# Editing a nanobody against a YlxR family protein

The target is a YlxR family protein from Actinomycetota: MAGGGGPRRTCVGCRRTTHPDDLVRVVRTDDAGLVVGRHLPGRGAWICRDPACVALALRRRAFPRALRGEVRPEAVAALDVAITA

The starting nanobody, numbered sequentially along its chain: QVQLQESGGGLVQAGGSLRLSCAASGRTPSIDIMGWFRKAPGKEREFVAAINLDKNKIYYADSVKGRFAFSRDNAKNTVYLQMNSLKPEDTAVYYCVAIAWEYDAANGEYARIYWGQGTQVTVSS

All structures and binding effects here are computed rather than measured, and they may be mistaken.

## 1. N107V

N107V, in the binder's CDR3, has a large positive predicted effect. Asn107 touches only the target's Leu40, whereas valine lies against both His39 and Leu40. A less polar side chain probably suits this leucine-bearing loop. The mutant becomes the incumbent, the best design so far and the basis for further edits.

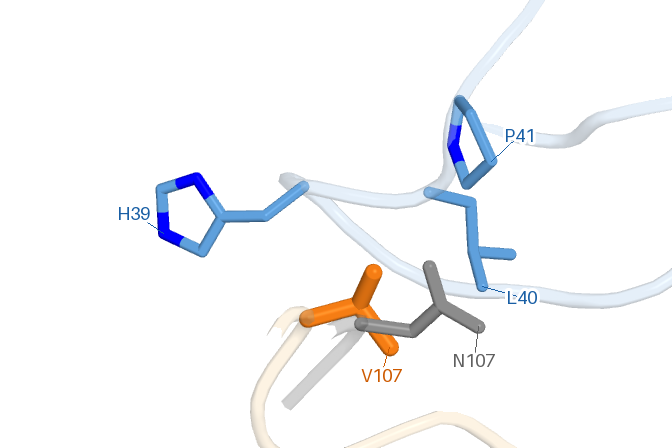
N107V, with the old side chain in gray, the new one in orange, and target residues His39, Leu40 and Pro41 in blue. Each close-up shows one of several predicted models, with close polar atoms joined by dashes; a bond that most other predictions lack is treated as absent in the text.

## 2. A111M

The calculation favors A111M, also in CDR3. Methionine keeps alanine's backbone-to-backbone hydrogen bond with Val36, in a target strand, and reaches Ala82 in a target helix. Its long, flexible side chain plausibly fills space between the two. The edit is carried forward.

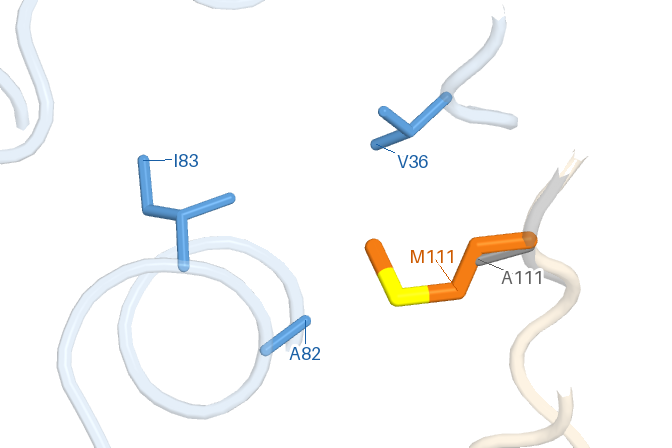
A111M beside target residues Val36, Ala82 and Ile83.

## 3. Y110L

Y110L, in CDR3, leaves the prediction about level. Leucine rests on the target's Val35 and Leu40 just as tyrosine does, suggesting that these nonpolar contacts need neither the ring nor its hydroxyl. The incumbent keeps Tyr110.

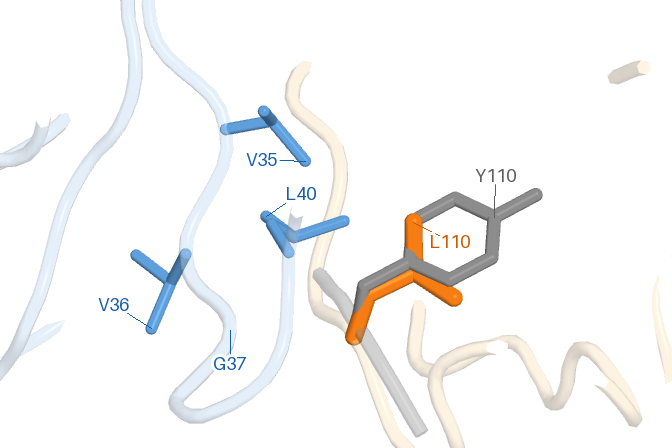
Y110L with target residues Val35, Val36, Gly37 and Leu40.

## 4. I33S

The CDR1 mutant I33S comes out far behind in the prediction. Ile33 lies against Val81 and Ala82 of the target helix. With serine, the complex cannot be modelled reliably, so there are no new contacts to inspect. Loss of hydrophobic cover for the helix is one possible cause.

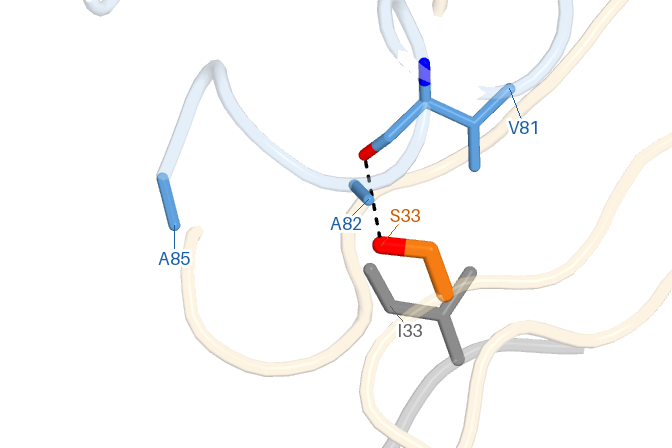
I33S near target residues Val81, Ala82 and Ala85.

## 5. M111Y

M111Y is strongly disfavored by the calculation. Met111 supplies a backbone hydrogen bond to the target's Val36 and a contact with Ala82, while the mutant yields no dependable binding arrangement. A rigid ring may not fit where methionine can bend.

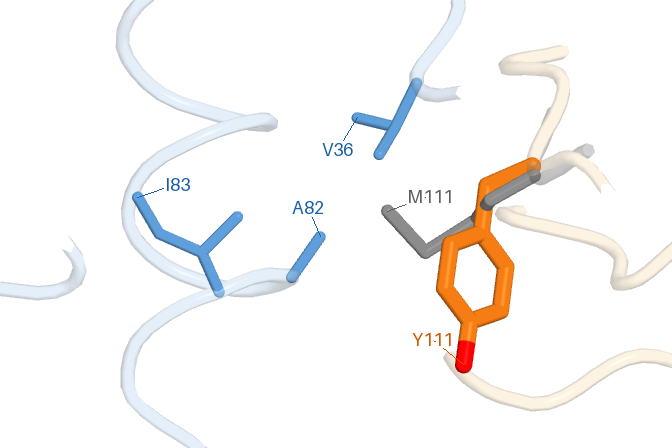
M111Y alongside target residues Val36, Ala82 and Ile83.

## 6. I99T

For I99T, in CDR3, the predicted effect is roughly neutral. Isoleucine meets the target's Val81 and Ala82, and the smaller, more polar threonine retains only Ala82. This particular contact with Val81 appears dispensable, but nothing is gained, and Ile99 stays.

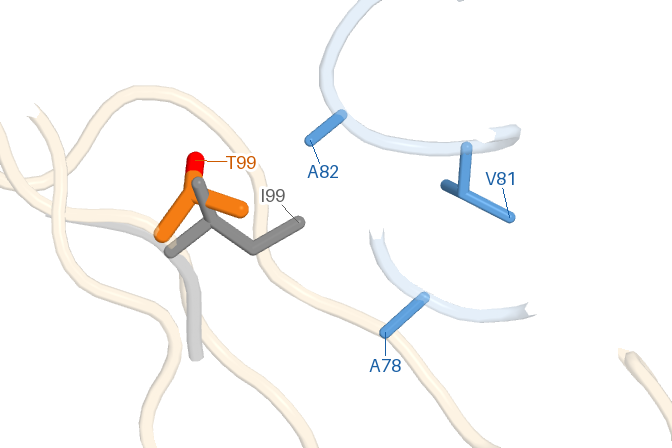
I99T with target residues Ala78, Val81 and Ala82.

## 7. I113F

I113F, in CDR3, comes out ahead in the prediction. Isoleucine touches only the target's Ala78, while phenylalanine reaches Val36, Ala78 and Leu79. The ring probably helps by spanning a hydrophobic surface shared by strand and helix. Elsewhere, the binder's Ile33 and Asn52 gain contact with target Ala85, and its Phe37 loses Ala78. The incumbent now includes Phe113.

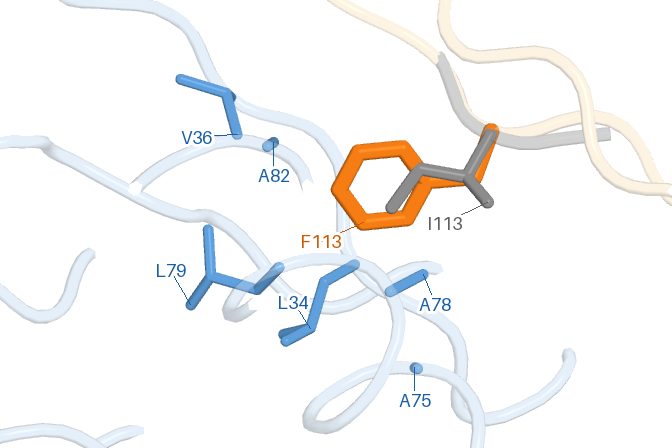
I113F among target residues Leu34, Val36, Ala78 and Leu79.

## 8. V107Y

The calculation finds little to choose between V107Y and the incumbent. Tyrosine keeps the target's Leu40 and trades His39 for Pro41. Both side chains offer Leu40 a nonpolar surface, which may be what matters most here. Val107 is retained.

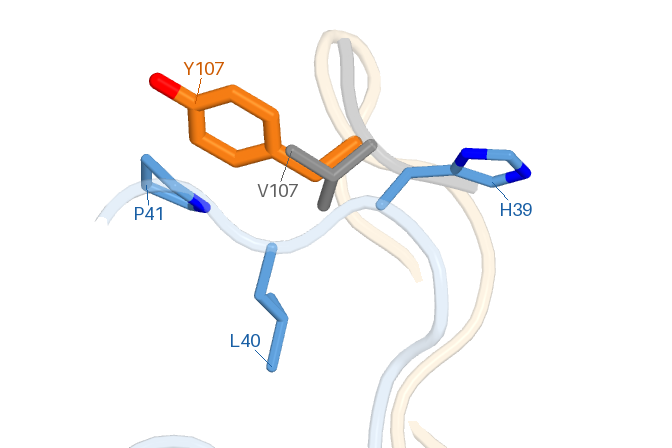
V107Y beside target residues His39, Leu40 and Pro41.

## 9. Y110L

Made with Phe113 now present, Y110L again has no appreciable predicted effect. Contacts with the target's Val35 and Leu40 persist, and the binder's Phe113 additionally touches target Leu34. An extra contact does not always bring an advantage, and Tyr110 remains.

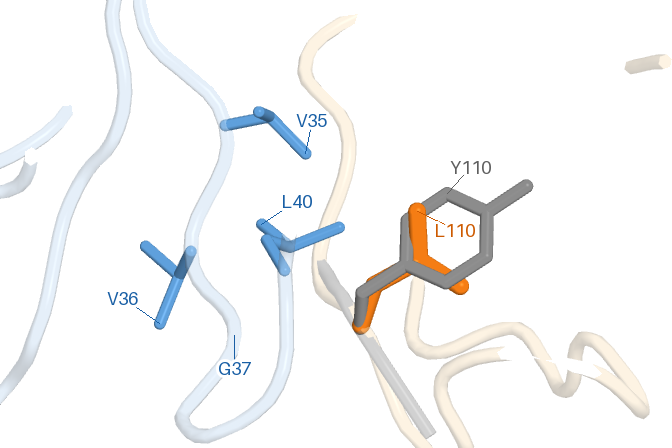
Y110L near target residues Val35, Val36, Gly37 and Leu40.

## 10. I33T

The predicted effect of I33T is negative. In this incumbent, Ile33 sits against Ala85, the target's last residue. Threonine only grazes Val81 and Ala85, and the binder's Asn52 loses its hydrogen bond to the Ala85 backbone. Although branched like isoleucine, threonine seems too small or too polar to replace it.

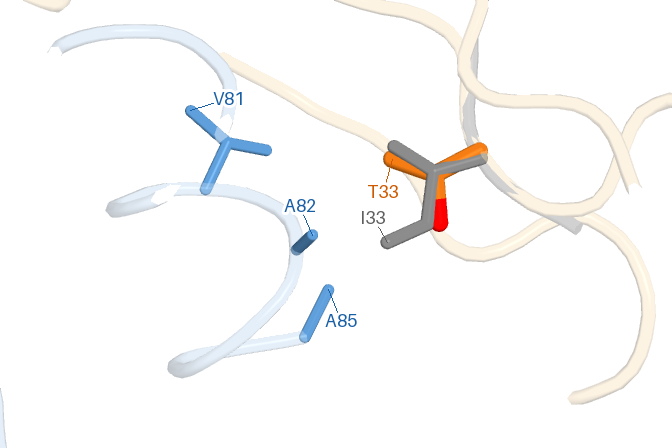
I33T with target residues Val81, Ala82 and Ala85.

## 11. N52F

N52F, in CDR2, falls far behind in the prediction. Asparagine both touches the target's Ala85 and hydrogen-bonds to its backbone; the phenylalanine ring can only touch it. The binder's Ile33 also shifts from target Ala85 to Ala82, and its Ile99 loses Val81. The missing bond and the rearranged packing may both contribute.

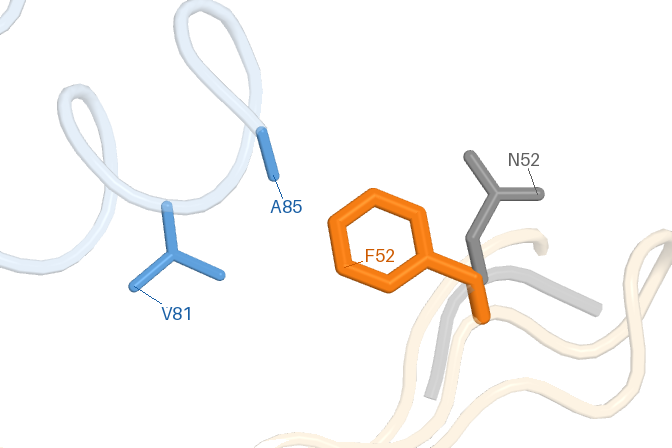
N52F next to target residues Val81 and Ala85.

## 12. R112L

The calculation disfavors the CDR3 edit R112L. Arginine and leucine both lie against the target's Val35, so the contacts do not explain the difference. A hydrophobic neighbor is not enough reason to remove a charged residue.

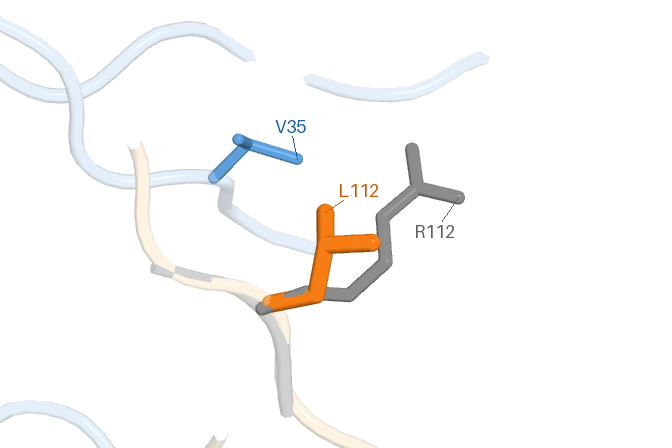
R112L beside target residue Val35.

## 13. F113A

F113A has a large negative predicted effect. Where the ring spans the target's Val36, Ala78 and Leu79, alanine's methyl group just brushes Ala78. This probably leaves the hydrophobic patch unfilled, consistent with the earlier gain from enlarging isoleucine to phenylalanine.

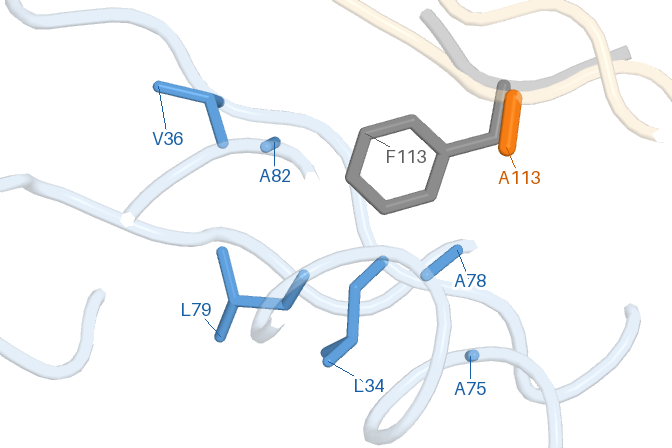
F113A among target residues Leu34, Val36, Ala78 and Leu79.

## 14. I33Y

I33Y is heavily disfavored by the calculation. Tyrosine extends isoleucine's contact with the target's Ala85 to Val81 and Ala82, and hydrogen-bonds to the Ala85 backbone. However, the binder's Asn52 loses both its bond and its packing with Ala85, and its Ile99 loses Val81. The bulky ring appears to gain contacts at its neighbors' expense.

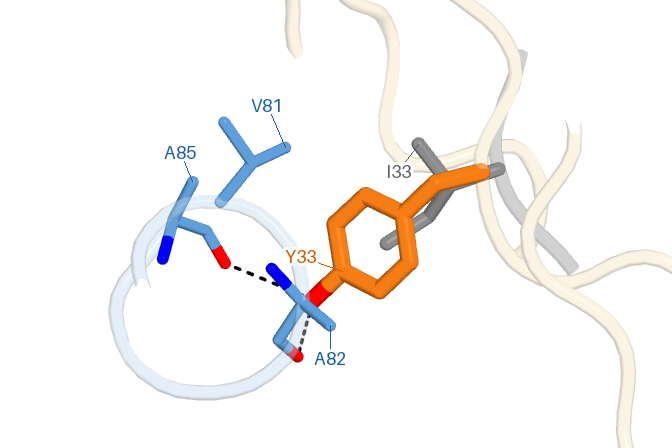
I33Y alongside target residues Val81, Ala82 and Ala85.

## 15. K55I

With K55I, in CDR2, the mutant comes out behind in the prediction. Lys55 hydrogen-bonds to the backbone of the target's Ala85, whereas isoleucine makes no consistent contact with the target. The shorter, nonpolar side chain cannot donate that bond, which likely accounts for the loss.

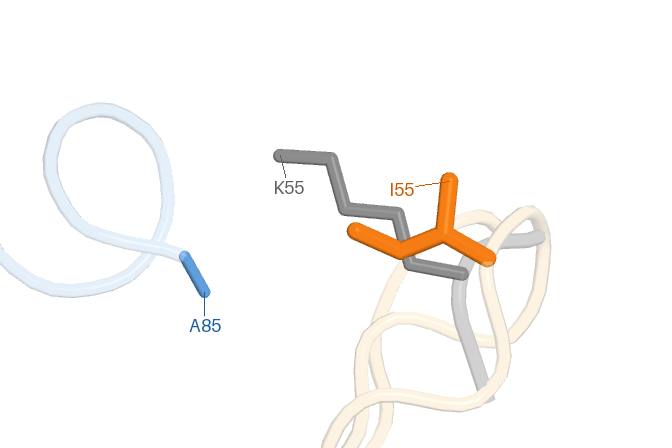
K55I near target residue Ala85.

## 16. F113Y

The predicted effect of F113Y is strongly negative. Tyrosine keeps the target's Ala78 and Leu79, exchanges Val36 for Leu34, and adds a hydrogen bond to the Leu79 backbone. Burying a hydroxyl among nonpolar groups, together with losing Val36, may cost more than the new bond repays. The incumbent keeps Phe113.

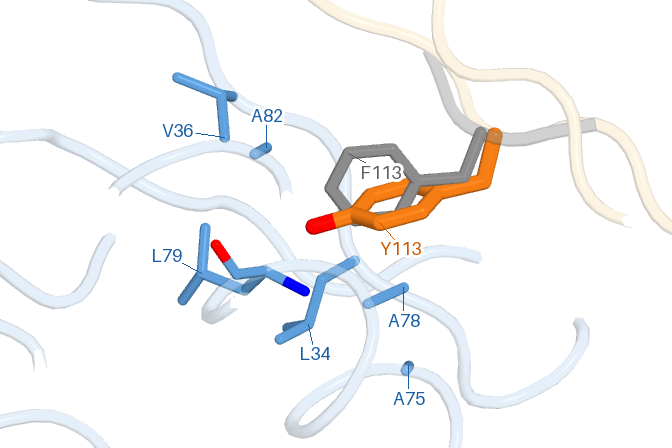
F113Y with target residues Leu34, Val36, Ala78 and Leu79.

## The resulting design

The best design overall is mutant 7, carrying N107V, A111M and I113F. It comes out far ahead of the starting nanobody in the prediction, and its interface is modelled with confidence.

Its sequence: QVQLQESGGGLVQAGGSLRLSCAASGRTPSIDIMGWFRKAPGKEREFVAAINLDKNKIYYADSVKGRFAFSRDNAKNTVYLQMNSLKPEDTAVYYCVAIAWEYDAAVGEYMRFYWGQGTQVTVSS

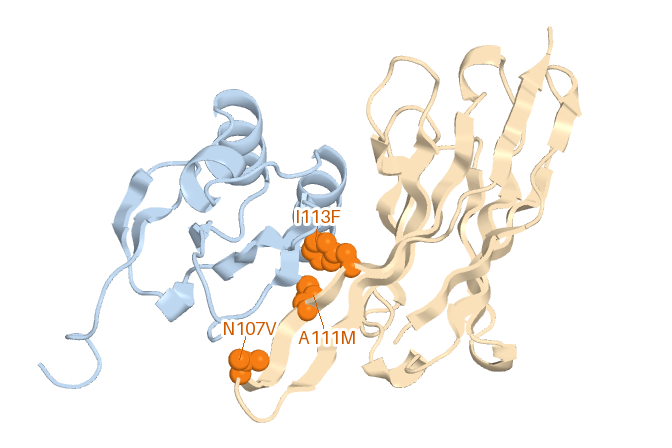
The whole final complex, with the target in pale blue, the binder in pale orange, and side chains that differ from the start as orange spheres.

## What this target wants from a binder

The predictions favor a CDR3 that lays well-fitted nonpolar side chains across the target's strand, helix and loop. At binder position 113, phenylalanine is the best of those tried, bridging target Val36, Ala78 and Leu79. Position 111 favors flexible methionine, which in the final model both touches target Val36 and bonds to its backbone. At 107, valine or tyrosine suits the loop around target Leu40. Positions 110 and 99 are more tolerant, accepting leucine and threonine respectively.

Around the target's Ala85, the predictions favor a medium-sized hydrophobic residue, the binder's Ile33, together with the hydrogen-bond donors Asn52 and Lys55. The binder's framework residues Phe37, Arg45, Phe47 and Trp115 also meet the helix, although no mutant tests them.

The calculations argue against small polar residues at binder position 33, alanine at 113, and tyrosine at 33, 111 or 113. They also disfavor the hydrophobic replacements tried for Asn52, Lys55 and Arg112. Added bulk seems to help where it fits a nonpolar surface and leaves existing hydrogen bonds intact.